# Fitting antibody loops to the helices of a DjlA-domain protein

A helical surface crowded with charged side chains poses a chemical problem for an antibody. Glutamates, aspartates, lysines and arginines are comfortable in water, and a binder that covers them must repay that lost hydration while also fitting the nonpolar residues between them. Our target, a bacterial co-chaperone DjlA N-terminal domain-containing protein, presents such a surface.

Target sequence: MNEQTSAIIRALVPVAWADGEFADKEREVLDALLDAYEATEEEKAALRDYAKEKRTLDDINLQDLSAADRRVLLQLAVLVSFADGEQHAAESKLLSELVTKLKIPADEAKSVMAEAEARAKKNLKLL

Starting antibody Fv: VH: QVQLVQSGAEVKKPGASVKVSCKASGYNFFFSAIHWVRQAPGQGLEWMGYILNLNGKEKYNEKFKGKATMTSDTSASTAYMELSSLRSDDTAVYYCARKTPEDSALDYWGQGTTVTVSS VL: DIVMTQSPSTLSASVGDRVTITCKASQSISKFLAWYQQKPGKAPKLLISDASTLQSGVPSRFSGSGSGTEFTLTISSLQPDDFATYFCQQYLSYPWTFGQGTKLEIK

Backbone model:
């Protein structure tokens, strides 16, 4: 897994924690993403250790994330928000807070999230 | 309850192909990887590769590249492995298995599909 | 490829015995090792992951230890249900590889 992708995935841990708990369904999504990006078992273990402690959106290090990285992070955060097969109001609010934190212009964020949501709903409905 | 159910036994002639299915239930198939493991008669276990259902990405043990093709159908929660150009030494039991999200061990296995290749 | 070597290949024991099966890796695999039990005609069953983590539903008489290159599976008091073949497996690097197996037989 390259450094850019590693930084994006690491920033998802605070997103998964941000409603106060890190559920088994969210762990499944993150593990699948680590596999998709070809993380080594050592990289996965390090991320699991990082996830053991509660995190907040303030733990996201913006200096590690380019503008393009932040859009990718938002896309992946939408996938995490569908971990149990649907997105809830608390998770939608969390995504709005994330957009503000990442400093993504509102029109771009809307487009990114709409595309990611459509993709998540299509695949998750088949489950 | 996590379950992996494989297609039934197959008897094939050399040169034929076979497609084994593995239907998953009781968990989120889309966010999972399905691994394939073979066991020749009286032999140990050999890891063949996996398919990641999220994006269809495949990883093969080099030994089985060109022999095995792994696919999945997320709408049916089913993974497939096709073996081409069958030879008698492809006679084995073929298992599908789920990788645990907590570590990469294989926590649930299908019942196995026996493929017999004889002239 | 990382070669996994089990010893012994066959082990004869009686109900109530303490048995130990060893697995050696050709290079360090840290803790990334699993143990499986397989009975004739059945799929393998995961017993232990990460060298020492007992899987849910597996009896506490099973335990695993080790790291790096040398690992052990211990059954503290052998039961009739434990006669099977046992495999170790590394999952540090691809291709994932299994040991050749240890057949545990009734004496």
């Amino acid at each position: 897994m390259n450094e850019q992708t590693s930084a994006i995935i690491r920033a998802l841990v605070p997103v998964a924690w941000a409603d106060g708990e890190f559920a088994d369904k969210e762990r499944e999504v993150l593990d699948a993403l680590l596999d998709a990006y070809e993380a080594t078992e050592e990289e996965k273990a390090a991320l699991r250790d990082y996830a053991k402690e509660k995190r907040t959106l303030d733990d996201i290090n913006l200096q590690d994330l380019s503008a393009a990285d932040r859009r990718v992070l938002l896309q992946l955060a939408v996938l995490v928000s569908f971990a149990d097969g649907e997105q809830h109001a608390a998770e939608s609010k969390l995504l709005s807070e994330l957009v503000t934190k990442l400093k993504i212009p509102a029109d771009e964020a809307k487009s990114v999230m709409a595309e990611a949501e459509a993709r998540a709903k299509k695949n998750l409905k088949l489950l | 309850q996590v379950q992996l159910v494989q297609s039934g036994a197959e008897v094939k002639k050399p040169g034929a192909s076979v497609k084994v299915s593995c239907k998953a239930s009781g968990y989120n198939f889309f966010f999972s990887a399905i691994h394939w493991v073979r066991q020749a008669p009286g032999q140990g276990l050999e890891w063949m590769g996996y398919i990641l259902n999220l994006n269809g990405k495949e990883k093969y043990n080099e030994k089985f590249k060109g022999k095995a093709t792994m696919t999945s159908d997320t709408s049916a929660s089913t993974a497939y492995m096709e073996l081409s150009s069958l030879r008698s030494d492809d006679t084995a039991v073929y298992y599908c298995a789920r990788k645990t999200p907590e570590d990469s061990a294989l926590d649930y296995w299908g019942q196995g599909t026996t493929v017999t290749v004889s002239s | 490829d990382i070669v996994m070597t089990q010893s012994p290949s066959t082990l004869s024991a009686s109900v109530g015995d303490r048995v130990t099966i060893t697995c050696k890796a050709s290079q360090s695999i840290s803790k990334f090792l699993a143990w499986y039990q397989q009975k004739p005609g059945k799929a393998p069953k995961l017993l232990i992951s990460d060298a020492s983590t007992l899987q849910s539903g597996v009896p506490s008489r099973f335990s695993g230890s080790g790291s790096g290159t040398e690992f052990t599976l211990t059954i503290s008091s052998l039961q009739p249900d434990d006669f099977a073949t046992y495999f170790c497996q590394q999952y540090l690097s691809y291709p994932w590889t299994f040991g050749q197996g240890t057949k545990l037989e009734i004496k």

All structures and binding outcomes here come from computation, and none has been measured. Antibody residues are labeled heavy or light and numbered sequentially along each chain; all others belong to the target. Each variant is compared with the template, the best design so far.

## Heavy Glu102→Trp and heavy Asp103→His

Both mutations sit in CDR-H3. Heavy Glu102 lies near the like-charged Asp24 and makes a backbone hydrogen bond to Arg48, which heavy Asp103 only grazes. Computed binding goes up, and this variant becomes the template.

Heavy Trp102 rests against Phe22, Arg27, Leu30, Leu47 and Arg48, with backbone hydrogen bonds to Asp31 and Arg48, while heavy His103 stays peripheral. The gain could reflect added packing or simply the removal of negative charge beside an acidic surface.

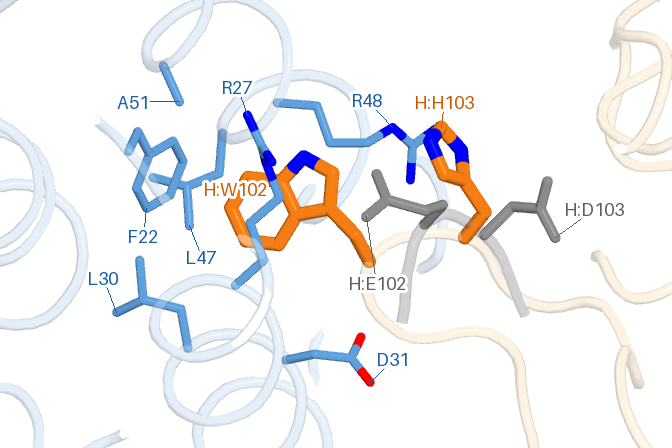
Heavy Glu102→Trp and Asp103→His near Phe22, Arg27 and Arg48, with old side chains gray, new ones orange and target residues blue. Dashes in these pictures mark polar contacts in a single prediction; the discussion ignores those that don't recur across predictions.

## Heavy Phe30→Tyr and heavy Lys99→Ser

Heavy Phe30 in CDR-H1 touches Asn123. Heavy Lys99 in CDR-H3 forms salt bridges with Asp31 and Asp35, though it lies near Lys44. The variant is a poorer predicted binder.

Heavy Tyr30 adds a hydrogen bond to Asn123, but heavy Ser99 holds no lasting contact. The lost salt bridges probably outweigh the new bond.

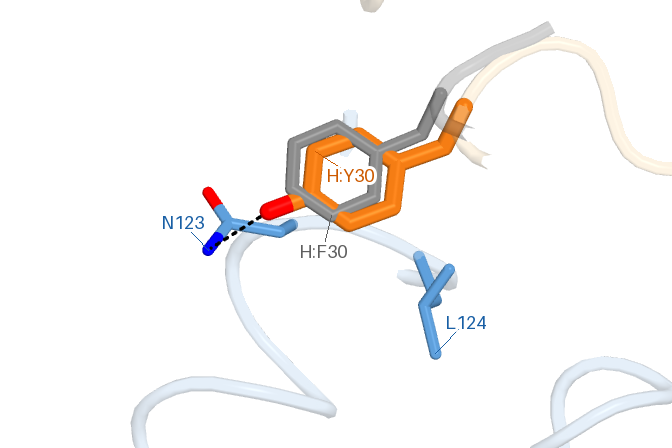
Heavy Phe30→Tyr beside target Asn123 and Leu124.

## Heavy Asn28→Phe and light Phe32→Asn

Heavy Asn28 in CDR-H1 skims Glu28, Ala83 and Leu124, while light Phe32 in CDR-L1 lies against Glu41 and Glu42. Together, the mutations are predicted to weaken binding.

Heavy Phe28 reaches Gly85, but light Asn32 hardly meets Glu41, and light Tyr91 loses its packing there too. Less aromatic cover on this helix may explain the decline.

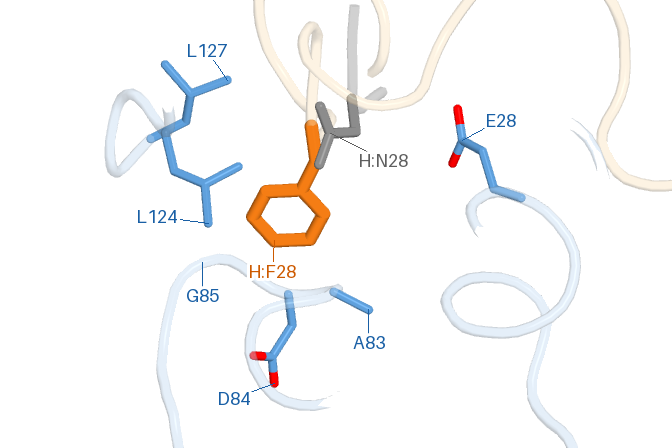
Heavy Asn28→Phe near target Glu28, Ala83 and Gly85.

## Heavy Thr100→Tyr and heavy Trp102→Gln

In CDR-H3, heavy Thr100 brushes Asp31, and heavy Trp102 covers the patch around Phe22 and Arg48. Computed binding drops sharply.

The variant cannot be placed reliably on the target, so contacts offer no explanation, and neither mutation can be singled out.

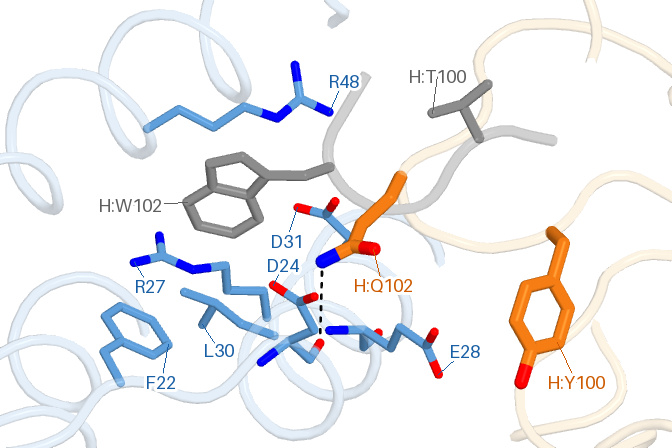
Heavy Thr100→Tyr and Trp102→Gln with target Phe22, Asp31 and Arg48.

## Heavy Phe31→Val and light Tyr91→Lys

Heavy Phe31 in CDR-H1 contacts the nonpolar Val29, Ala32, Leu79 and Leu124. Light Tyr91 in CDR-L3 leans on Glu41. Predicted binding is about the same, and the template stays.

Heavy Val31 packs against Glu28 and Val29, while light Lys91 scarcely reaches Glu41 despite its opposite charge. Neither ring appears indispensable, although opposing effects could cancel.

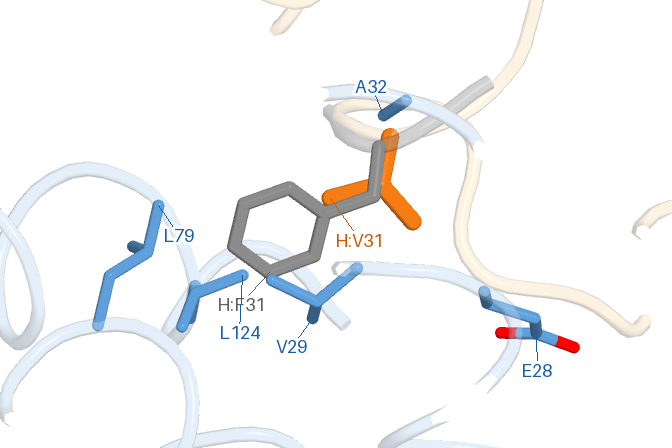
Heavy Phe31→Val among target Val29, Ala32, Leu79 and Leu124.

## Heavy Phe31→Tyr and heavy Leu54→Ile

Heavy Phe31 occupies that same nonpolar patch, and heavy Leu54 in CDR-H2 touches Ala32. This pair is predicted to improve binding and is carried forward.

Heavy Tyr31 lies over Glu28, Val29 and Ala32, while heavy Ile54 makes only glancing contacts. Tyrosine may suit a border between charged and nonpolar surface, but the contacts do not clearly explain the gain.

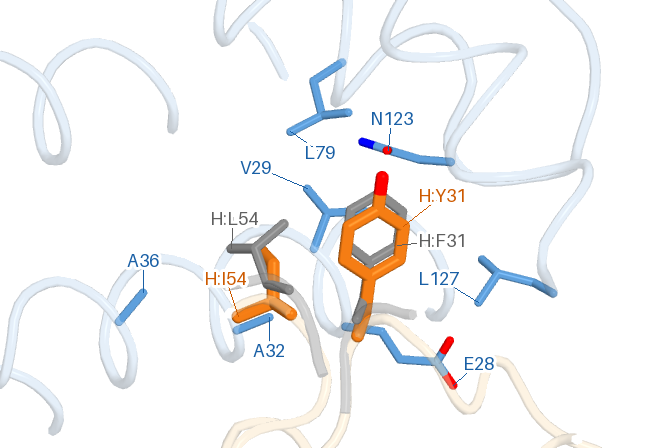
Heavy Phe31→Tyr and Leu54→Ile near target Glu28, Val29, Ala32 and Ala36.

## Heavy Lys57→Tyr and light Phe32→Gln

Heavy Lys57 in CDR-H2 forms a salt bridge with Glu38, and light Phe32 covers Glu41, Glu42 and Ala45. The result is a far poorer predicted binder.

No dependable bound arrangement emerges. Giving up a salt bridge and an aromatic contact together is a plausible cause.

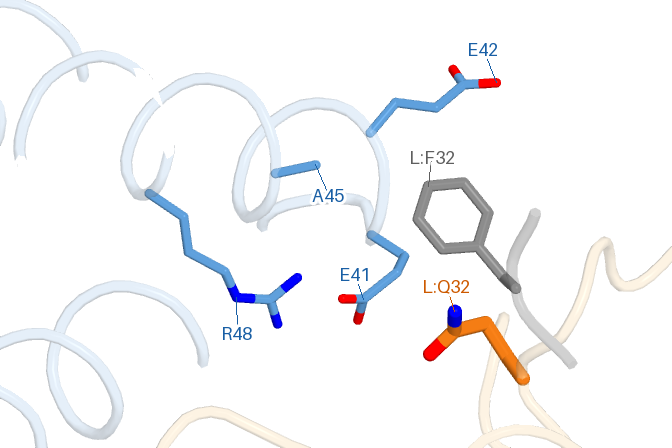
Light Phe32→Gln with target Glu41, Glu42 and Ala45.

## Heavy Pro101→Arg and light Phe32→Tyr

Heavy Pro101 in CDR-H3 sits against Glu28, while light Phe32 spans Glu41, Glu42 and Ala45. These mutations are predicted to impair binding severely.

Heavy Arg101 gains a salt bridge with Asp24, but light Tyr32 keeps only the Glu41 packing. Losing proline's restraint on the loop, or adding a hydroxyl to the ring, may cost more than the bridge repays.

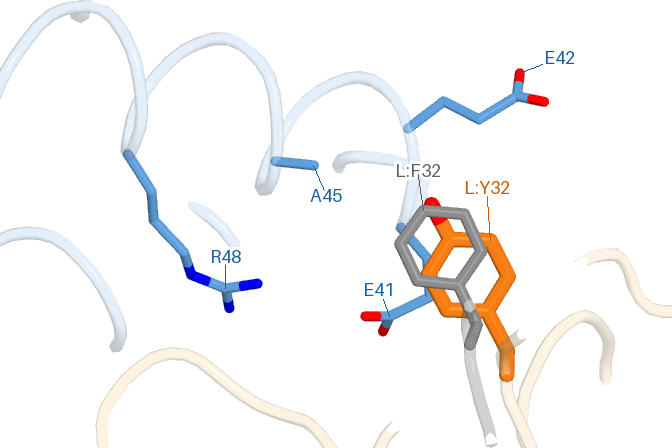
Light Phe32→Tyr beside target Glu41, Glu42 and Ala45.

## Heavy Asp107→Ala and light Leu92→His

Heavy Asp107 in CDR-H3 has no persistent target contact, and light Leu92 in CDR-L3 just brushes Glu41 and Glu42. The variant is a better predicted binder and takes over as template.

Light His92 hydrogen-bonds to Glu42. Heavy Ala107 stays off the target, but heavy Arg98 now forms a salt bridge with Glu28. Histidine likely suits the carboxylate better than leucine, and removing the aspartate may free the arginine. Either could contribute.

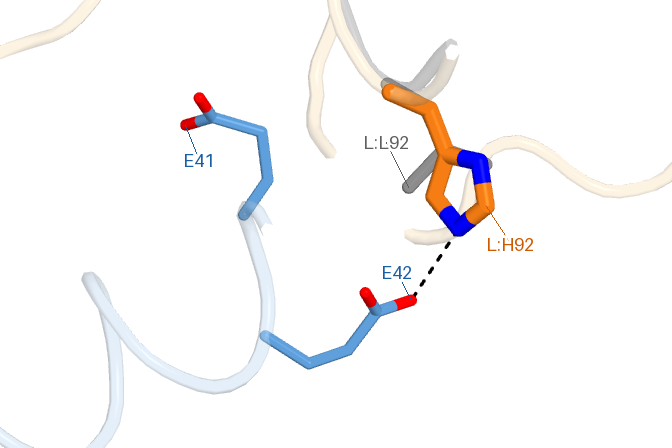
Light Leu92→His next to target Glu41 and Glu42.

## Heavy Tyr31→Phe and heavy Trp102→Pro

Heavy Tyr31 touches Glu28, Val29, Ala32 and Leu79. Heavy Trp102 covers the Phe22 patch and makes backbone hydrogen bonds to Asp31 and Arg48. Computed binding goes down steeply.

The antibody shifts on the target, taking heavy Phe31 toward Leu33 and Ala36, while heavy Pro102 merely grazes Lys44. Proline restricts the backbone and lacks an amide hydrogen, so it may disrupt the loop's fit.

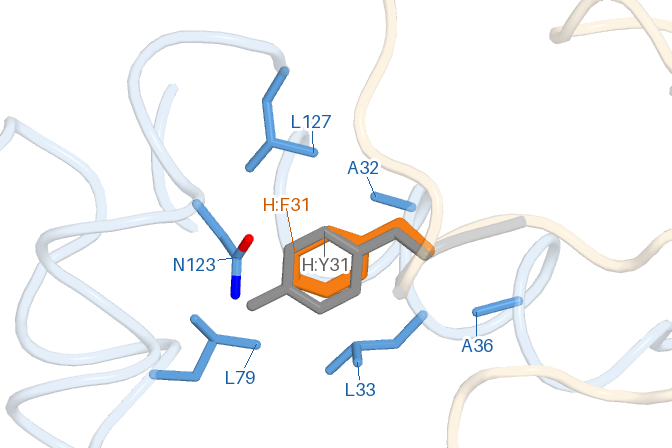
Heavy Tyr31→Phe near target Leu33, Ala36, Leu79 and Asn123, with the old binder overlaid on the new pose.

## Heavy Ile54→Trp and heavy Ser104→Asn

Heavy Ile54 lightly contacts Ala32, Leu33, Ala36 and Leu79. Heavy Ser104 in CDR-H3 hydrogen-bonds to Glu41 and Arg48. The pair is predicted to weaken binding greatly.

Heavy Trp54 packs against the helix, but heavy Asn104 keeps only the Glu41 bond, and light Tyr91 loses its packing on Glu41. Extra bulk at either position may unsettle neighboring contacts.

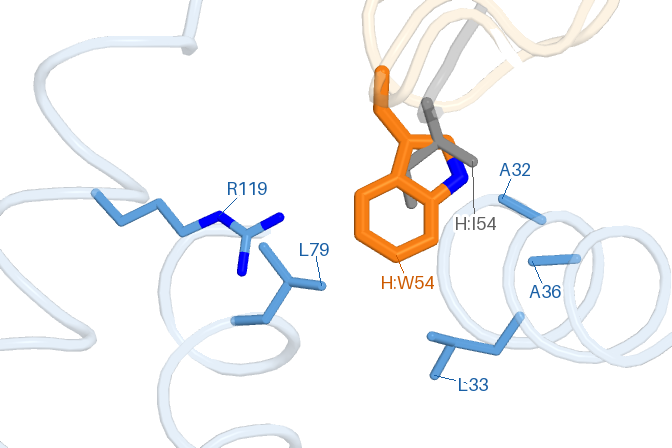
Heavy Ile54→Trp beside target Ala32, Leu33 and Ala36.

## Heavy Asn55→Asp and heavy Arg98→Glu

Heavy Asn55 in CDR-H2 skims Ala36, while heavy Arg98 in CDR-H3 pairs with Glu28. Computed binding falls.

Heavy Asp55 remains marginal, and heavy Glu98 loses the salt bridge. That loss, along with more negative charge facing an acidic surface, is the likely reason.

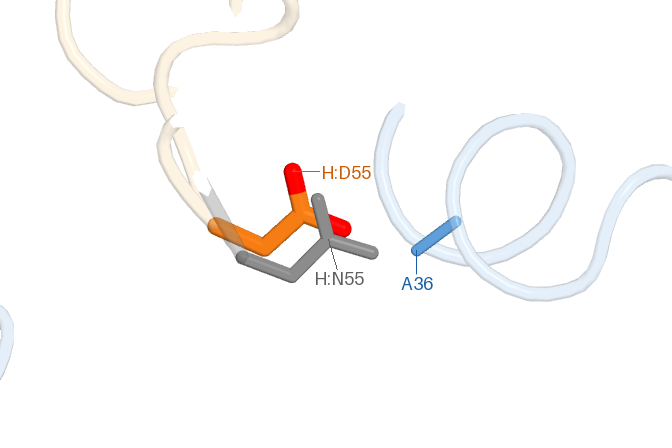
Heavy Asn55→Asp near target Ala36.

## Heavy Tyr31→Phe and heavy Trp102→Gly

Heavy Tyr31 lies on the Val29 patch, and heavy Trp102 contacts Phe22, Arg27, Leu30, Asp31 and Arg48. Predicted binding is essentially unchanged, so the template stands.

Heavy Phe31 touches Val29, Leu79, Ala83 and Leu124. Heavy Gly102 retains the backbone hydrogen bonds without a side chain, suggesting that the tryptophan's packing matters less than its size implies.

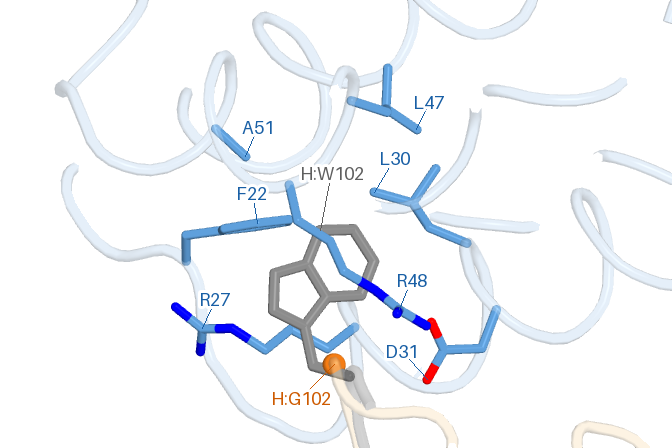
Heavy Trp102→Gly among target Phe22, Arg27, Asp31 and Arg48.

## Heavy Tyr31→Phe and heavy Trp102→Ser

Heavy Tyr31 and Trp102 again start on the Val29 and Phe22 patches. Computed binding holds about level, and the template is kept.

Heavy Phe31 packs broadly. Heavy Ser102 only brushes Arg48, which gains a backbone hydrogen bond with heavy Pro101. The proline, glycine and serine variants differ only at heavy 102, so the steep loss traces to proline, probably through loop shape.

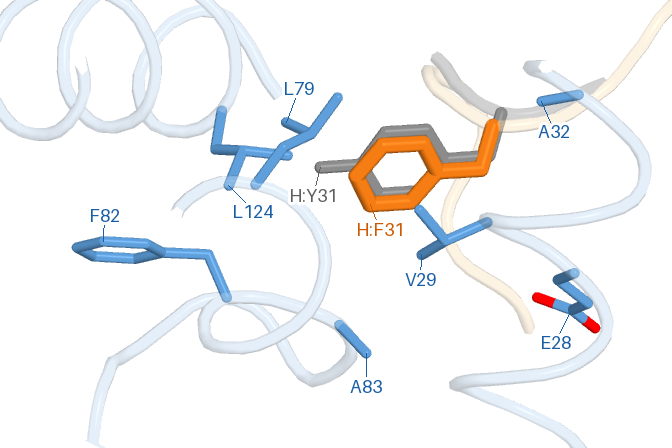
Heavy Tyr31→Phe with target Val29, Ala32, Leu79 and Leu124.

## What this target wants from a binder

The best design carries heavy Phe31→Tyr, Leu54→Ile, Glu102→Trp, Asp103→His and Asp107→Ala, plus light Leu92→His. It is a far better predicted binder than the start, with a confidently modelled interface.

Final sequence: VH: QVQLVQSGAEVKKPGASVKVSCKASGYNFFYSAIHWVRQAPGQGLEWMGYILNINGKEKYNEKFKGKATMTSDTSASTAYMELSSLRSDDTAVYYCARKTPWHSALAYWGQGTTVTVSS VL: DIVMTQSPSTLSASVGDRVTITCKASQSISKFLAWYQQKPGKAPKLLISDASTLQSGVPSRFSGSGSGTEFTLTISSLQPDDFATYFCQQYHSYPWTFGQGTKLEIK

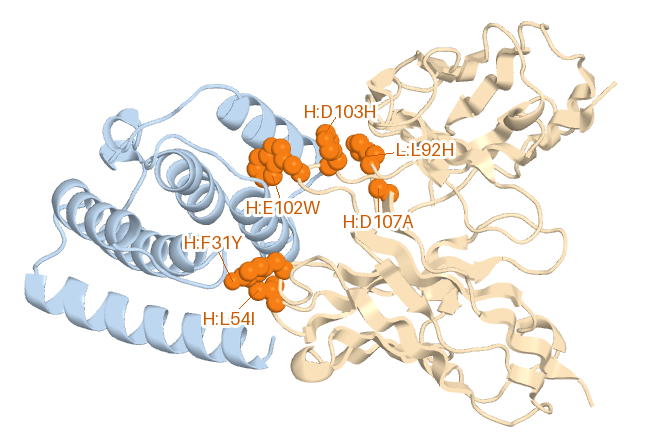
The final complex, with the target pale blue, the binder pale orange and side chains that differ from the start as orange spheres.

The predictions favor a less acidic CDR-H3 and partners for the target's carboxylates: positive heavy Arg98 and Lys99 for Glu28 and Asp35, small polar heavy Ser104 between Glu41 and Arg48, and hydrogen-bonding light His92 for Glu42. They also favor phenylalanine at light 32, since every variant replacing it fares worse.

Heavy 31 suits a side chain that packs around Val29, with tyrosine in the best design and phenylalanine or valine tolerated. Heavy 102 holds tryptophan, but accepts glycine or serine alongside heavy Phe31.

The predictions argue against proline at heavy 102 and, less directly, against adding acids, removing salt bridges or enlarging heavy 100, 101 and 104. Because the mutations come in pairs, most of these single-position preferences remain inferences.